# Side-chain changes in a minibinder against a mycobacterial secreted protein

The target is a secreted protein from Mycobacteriaceae, or possibly one domain of it.

Target sequence: MRIAIVTLVMWLGLTAAPPATADPGPTPMDPSSAEGAAVLAPAVADAAAQLGKPIRLDVRSLKAADGWAFLWSAMQEPDGSPVDYTGTPFAEAAANGVLSKKYVALLHQDDQGWSLVDKRVGPSDIAWAGWSAHYGAPAAIFDIPVY

The starting design is a helical minibinder of 69 residues: LRKALLYLLRVLVTGKGPFSREEVIRRIYAVLNRMKGSDEDADRIVDIVRRLLRNGKSRRIIEEVEKRV

Predicted complex (target, then binder):
């Protein structure tokens, strides 16, 4: 009965589970986690400030890598219904078909926490297409289904 | 798309609305990119608007687009 057998098993256990290097994609961030909530807070505040009323964000994608996060969401009224642009600064734009009901944001983490770097209210296309090159954010956080 | 384009061009001229001038211009180019390739009239509108935007002819752009809408 040798202590060396137990040591070898423990050492092999450390080498048996290398981190997920097989998937180079960004890590999805749970919007309900403490870090996810810290990322979402500036975005919710910005959306509400721009529309001039309380807004909920229905998170459709939240992906993070290298201290960057990209949020793709649907804006909702507090009761969960789709956002209504009536009475907001965006009402005329919405009536002319310029706006979707989506909200997108780019956030960056530094020593002070997560802060909003860029955003778009109601994008009608891939408004974030140039963000990776412009801000130096990893392209993989922007890999979302665009239907 | 043509209604969205006309609205954005009028916003570019008037400066009214929730968008900065730079954002208005970006949204105009986004609409033009979506219009390109849909039909021959759309391609003509796209080419005219792109040319006139580069030359800073905002009011003339509205006139040219209205002729083709």
């Amino acid at each position: 009965m040798r202590i060396a057998i137990v040591t070898l098993v423990m050492w092999l256990g450390l080498t048996a589970a290398p981190p997920a290097t097989a998937d180079p994609g960004p890590t999805p961030m749970d919007p309900s986690s403490a870090e996810g909530a810290a990322v979402l807070a500036p975005a919710v505040a910005d959306a509400a400030a721009q529309l001039g009323k309380p807004i909920r964000l229905d998170v459709r994608s939240l992906k993070a890598a290298d201290g960057w996060a990209f949020l793709w969401s649907a804006m909702q009224e507090p009761d969960g219904s789709p956002v209504d642009y009536t009475g907001t600064p965006f009402a005329e734009a919405a009536a002319n078909g310029v706006l979707s009901k989506k909200y997108v944001a780019l956030l960056h983490q530094d020593d002070q926490g997560w802060s909003l770097v860029d955003k778009r209210v109601g994008p009608s296309d891939i408004a974030w297409a140039g963000w990776s090159a412009h801000y130096g954010a990893p392209a993989a956080i922007f890999d979302i289904p665009v239907y | 798309l043509r209604k969205a384009l006309l609205y954005l061009l009028r916003v570019l001229v008037t400066g009214k609305g929730p968008f900065s001038r730079e954002e208005v211009i970006r949204r105009i180019y986004a609409v033009l990119n979506r219009m390109k390739g849909s039909d021959e009239d759309a391609d003509r509108i796209v080419d005219i608007v792109r040319r006139l935007l580069r030359n800073g002819k905002s009011r003339r752009i509205i006139e040219e687009v209205e002729k083709r809408v």

The site on the target has two parts. One is a stretch of helix and loop from P89 to L99, including F90, E92, A93, N96 and V98. The other runs from strand residues R120 and V121 through a loop to I126 and A127.

All structures and outcomes here are computed, and no binding has been measured. Each variant is made from the best design so far, the reference, and compared with it. Changes always name binder residues.

1. R27W is predicted to weaken binding. In the starting design, this helix 2 arginine hydrogen bonds to the backbone of target V121. With tryptophan, the binder cannot be placed reliably, perhaps because a rigid ring is a poor substitute for a long, flexible hydrogen-bond donor.

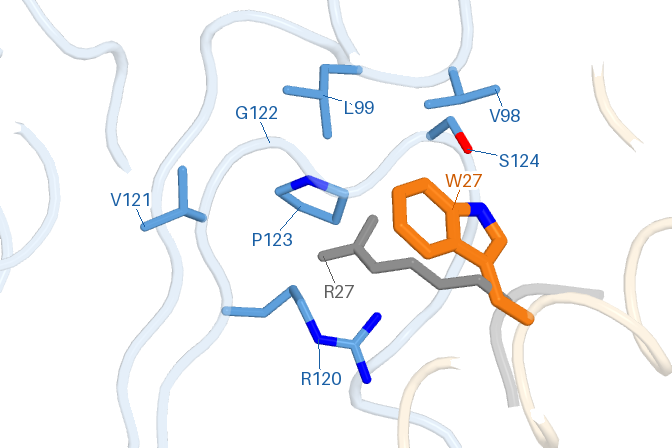
R27W beside target V98, L99 and R120 to S124, with the old side chain gray, the new one orange and target residues blue. In every panel, a dashed line is a polar contact in that particular model; the text follows the consensus of the predictions, so the two can differ.

2. E23L is expected to reduce affinity sharply. The glutamate, also on helix 2, only grazes target R120, yet the leucine variant has no dependable docked position. An acid near that arginine may contribute more through charge attraction than its slight contact suggests.

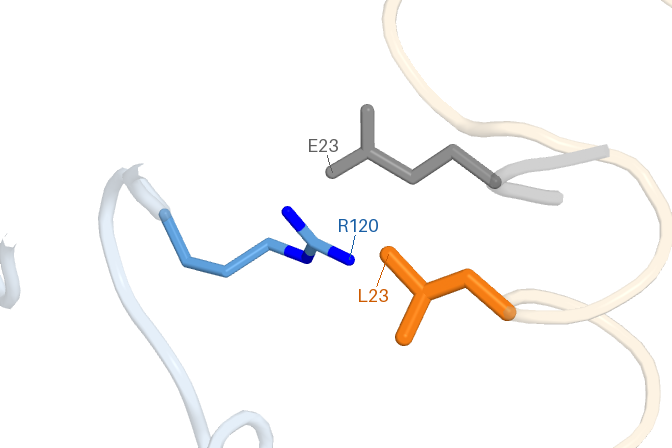
E23L shown with target R120.

3. With R26E, the modelled interface improves greatly. The old helix 2 arginine puts a positive charge close to target R120. Glutamate instead forms a salt bridge with it, hydrogen bonds to target S124 and lies against I126 and A127. Binder E23 also settles against target R120, and binder A30 against target I126. Turning repulsion into attraction is the likely cause, and this variant becomes the reference.

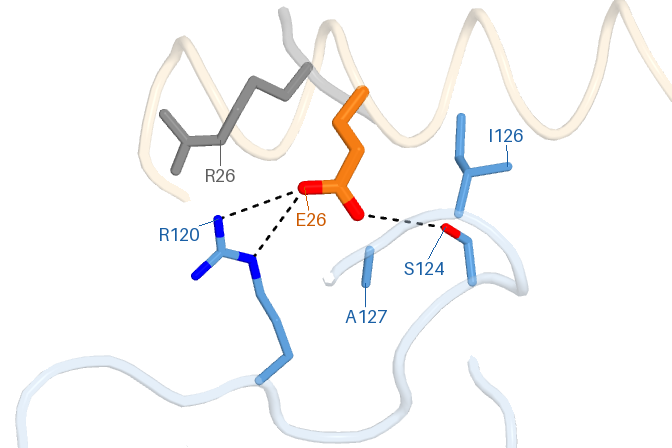
R26E among target R120, S124, I126 and A127.

4. Y7E gives a far poorer predicted binder. The helix 1 tyrosine rests on target E92, A93, N96 and V98, and with glutamate the binding mode becomes uncertain. Removing the ring probably costs packing, and the new acid may also repel target E92.

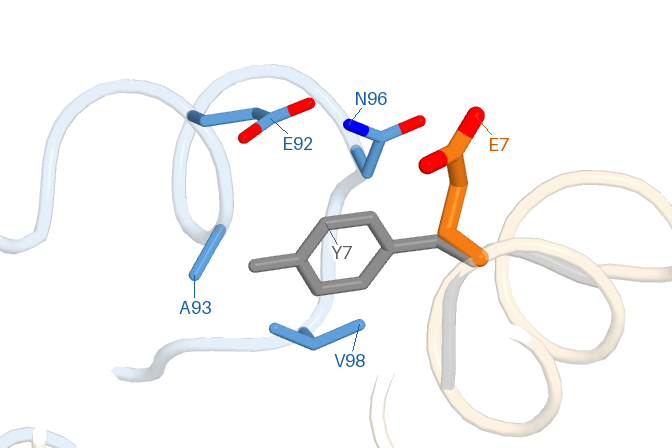
Y7E, laid onto the reference pose, with target E92, A93, N96 and V98.

5. E26F is expected to reduce affinity. Phenylalanine touches target D125 and A127 but gives up the salt bridge to R120 and the hydrogen bond to S124. Binder A30 also moves from target I126 to D125. Nonpolar contact apparently cannot repay the lost polar bonds.

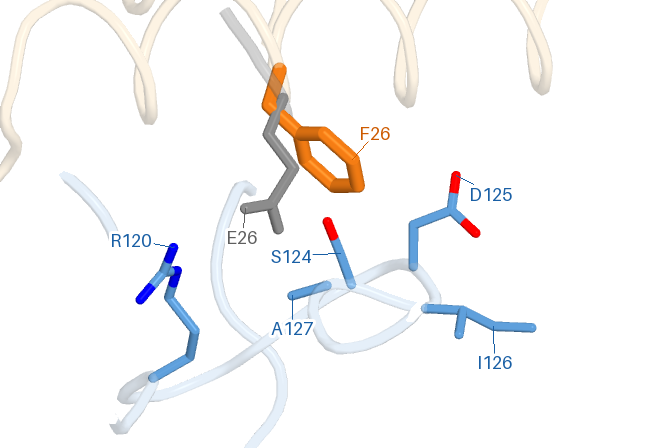
E26F with target R120 and S124 to A127.

6. The modelled interface deteriorates with A30G. The alanine methyl on helix 2 sits against target I126, whereas glycine only brushes S124 and I126. The loss of this small hydrophobic contact may be responsible, along with glycine's tendency to loosen helices.

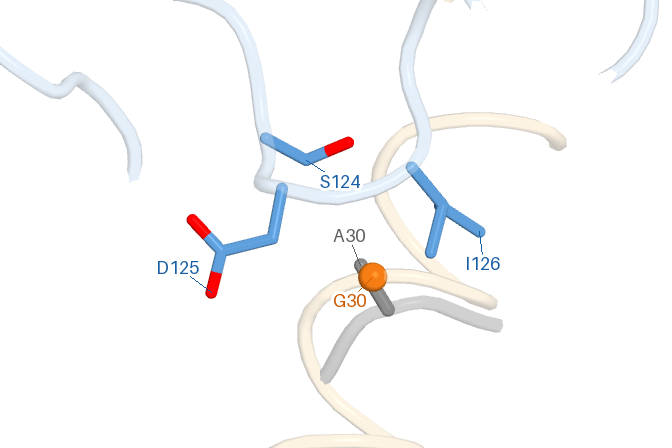
A30G next to target S124, D125 and I126.

7. Y29E leaves predicted binding about the same and is not kept. Both side chains at this helix 2 position only skim target I126, so in this pose there seems little to lose or gain.

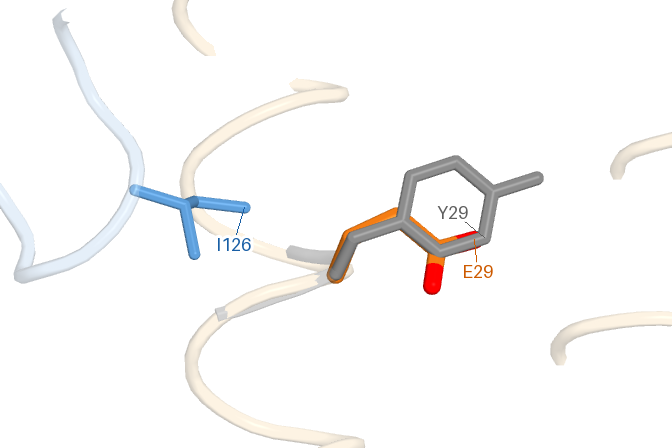
Y29E shown with target I126.

8. E26Y is predicted to weaken binding substantially. Tyrosine hydrogen bonds to the backbone of target I126 and A127 and leans on A127, but the salt bridge and the bond to target S124 disappear, and binder A30 leaves target I126. As with phenylalanine, a ring seems unable to replace the charge pair. The contacts do not explain why tyrosine costs more.

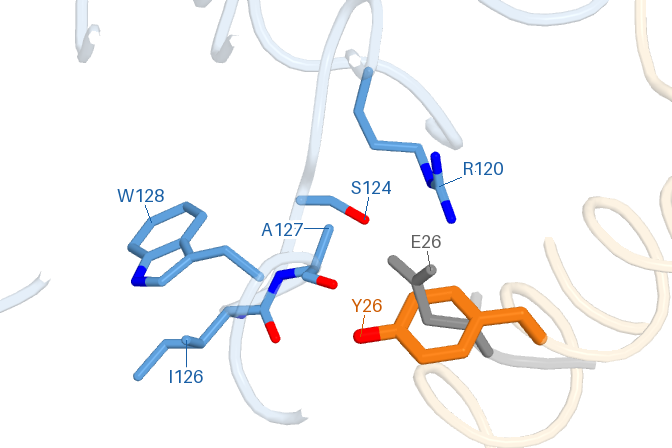
E26Y with target R120, S124, I126, A127 and W128.

9. N33Y yields a better predicted binder and is carried forward. The helix 2 asparagine hardly reaches target I126, and the tyrosine has no consistent target contact. The pose shifts, however: binder Y7 gains a hydrogen bond to the backbone of target A93, and binder Y29 now rests on target I126. The benefit therefore looks indirect.

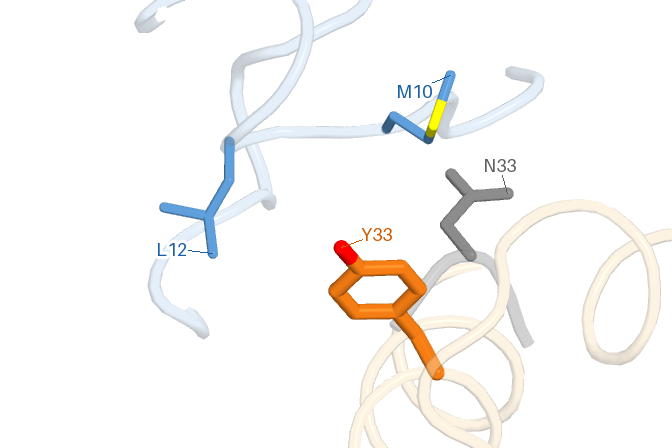
N33Y, with the old binder laid onto the new pose and target M10 and L12 drawn.

10. V11A is expected to enhance affinity, and it joins the reference. Neither residue at this helix 1 position steadily touches the target. Elsewhere, binder A4 gains a backbone-to-backbone hydrogen bond with target N96, and binder F19 meets target V98. Binder Y7 and R27 lose hydrogen bonds to the backbone of target A93 and V98, respectively. The smaller side chain may let the helix seat differently, though the contacts do not show why this trade is favorable.

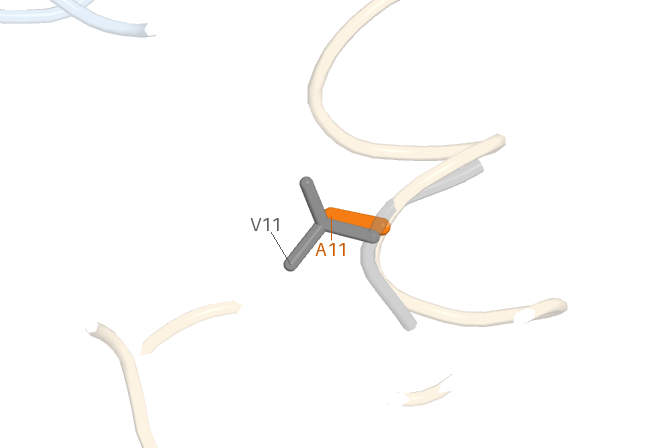
V11A, with no target residue close enough to draw.

11. With P18I, the modelled interface deteriorates. Both loop residues contact target P89 and F90, but in the variant the neighboring binder F19 loses its contact with F90. Binder R27 regains its bond to the backbone of target V98, evidently without compensating. Proline's rigidity may hold the loop in a shape that positions F19.

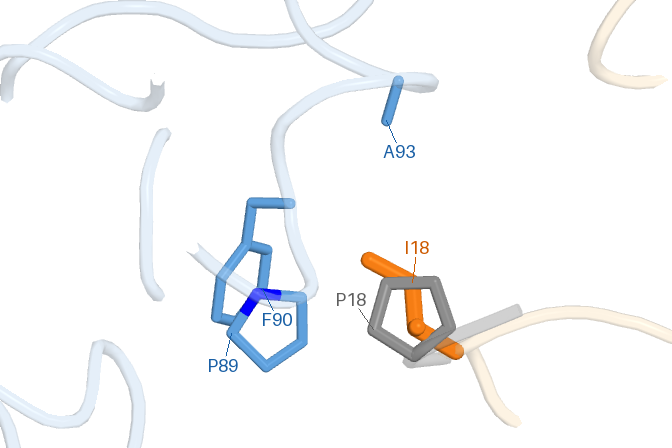
P18I against target P89, F90 and A93.

12. E63D has essentially no effect on expected affinity, so the reference stands. This helix 4 change preserves the charge, and neither acid has a lasting contact with the target.

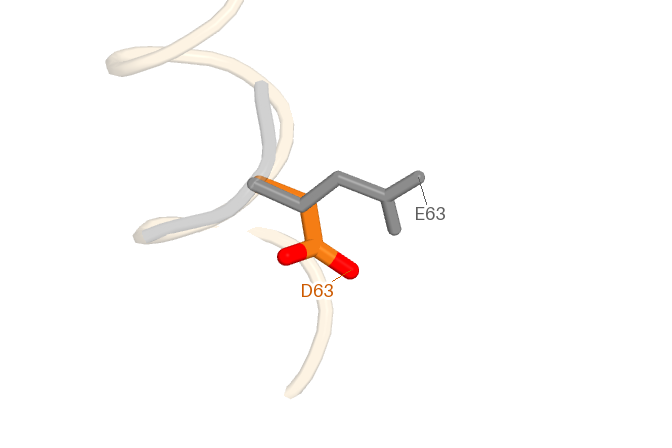
E63D, with no target residue near enough to appear.

13. R21E is neither a better nor a poorer predicted binder and is not retained. Although it reverses a charge on helix 2, neither side chain engages the target consistently. This suggests that the benefit of an acid at position 26 is local and owes little to the binder's overall charge.

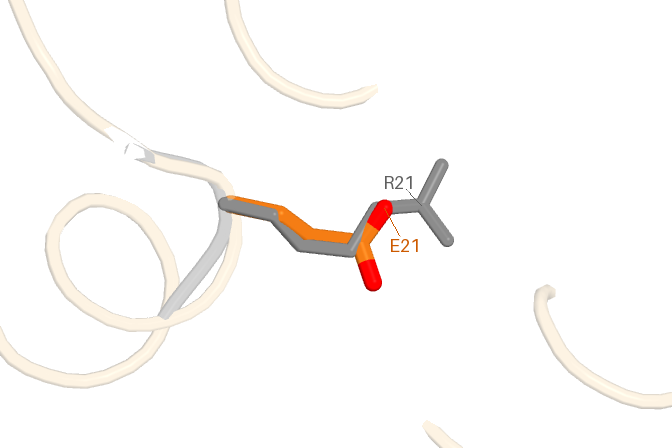
R21E, with the old binder laid onto the new pose and no target residue within drawing range.

14. After K3L, predicted binding is about unchanged, and lysine stays. On helix 1, lysine lies against target N96, while leucine only grazes it. That contact appears dispensable.

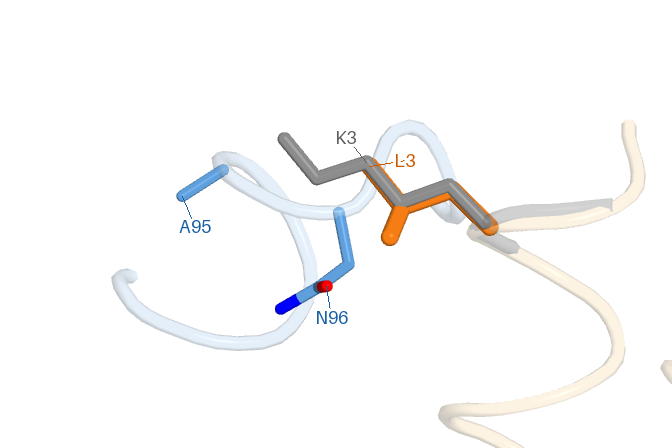
K3L beside target A95 and N96.

15. A4G makes little difference to expected affinity and is not adopted. The backbone hydrogen bond to target N96 gives way to faint contact with N96 and V98. Binder F19 loses its contact with target V98, while binder R27 gains a hydrogen bond to that residue's backbone. These effects may roughly cancel.

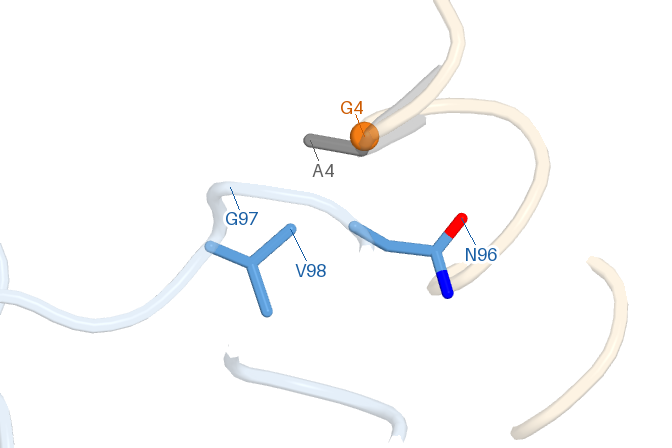
A4G with target N96, G97 and V98.

16. Y7L is predicted to weaken binding severely. Leucine still touches target E92, A93 and N96 but misses V98, and binder K3 comes away from target N96. Taken with Y7E, this suggests that the position needs the breadth and reach of tyrosine, and that being hydrophobic is not enough.

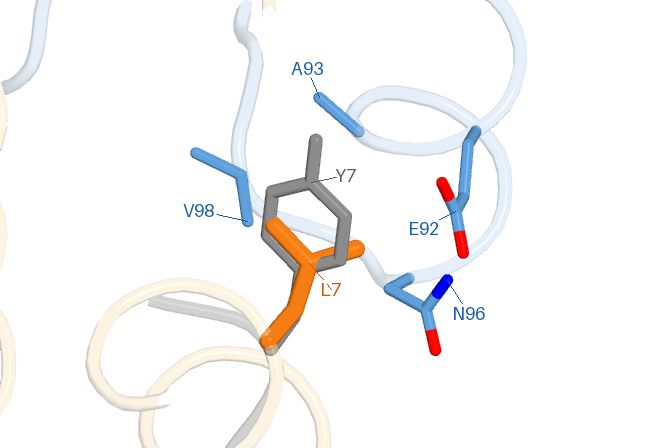
Y7L against target E92, A93, N96 and V98.

17. With R27D, the modelled interface deteriorates sharply. Arginine hydrogen bonds to the backbone of target V121 and G122. Aspartate replaces these bonds with a salt bridge to target R120, while binder F19 loses contact with target A93 and V98. As with R27W, the likely problem is the loss of a long donor that reaches the backbone, which even a new salt bridge does not offset.

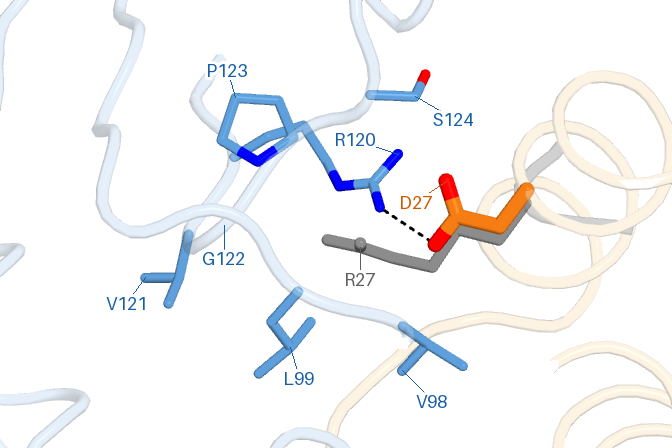
R27D beside target V98, L99 and R120 to S124.

The best design overall is R26E+N33Y+V11A, a far better predicted binder than the start, and its interface is modelled with confidence.

Final sequence: LRKALLYLLRALVTGKGPFSREEVIERIYAVLYRMKGSDEDADRIVDIVRRLLRNGKSRRIIEEVEKRV

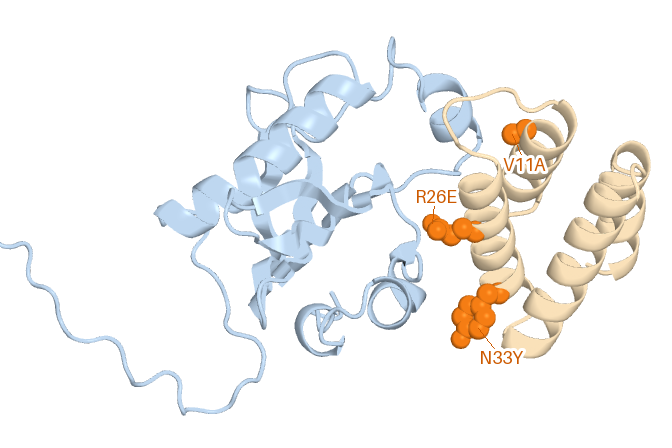
The final complex, with the target pale blue, the binder pale orange and the side chains of R26E+N33Y+V11A as orange spheres.

Against the target's P89 to L99 stretch, the predictions favor broad, well-positioned rings. Binder Y7 spans target E92, A93, N96 and V98, and binder P18 covers target P89 and F90. Binder L8 and F19 add hydrophobic contact, although neither is varied here.

Around target R120, they favor acids at binder positions 23 and 26, with E26 making the salt bridge. Position 27 calls instead for arginine, which bonds to the backbone of target V121 and G122, and position 30 for alanine against target I126. Binder Y33 and A11 appear to help indirectly, while positions 3, 4, 21, 29 and 63 each tolerate the one change tried, position 29 being tested only before the pose shifts.

In the binder, the predictions argue against a positive charge or an aromatic ring at 26, leucine at 23, tryptophan or aspartate at 27, glutamate or leucine at 7, isoleucine at 18 and glycine at 30.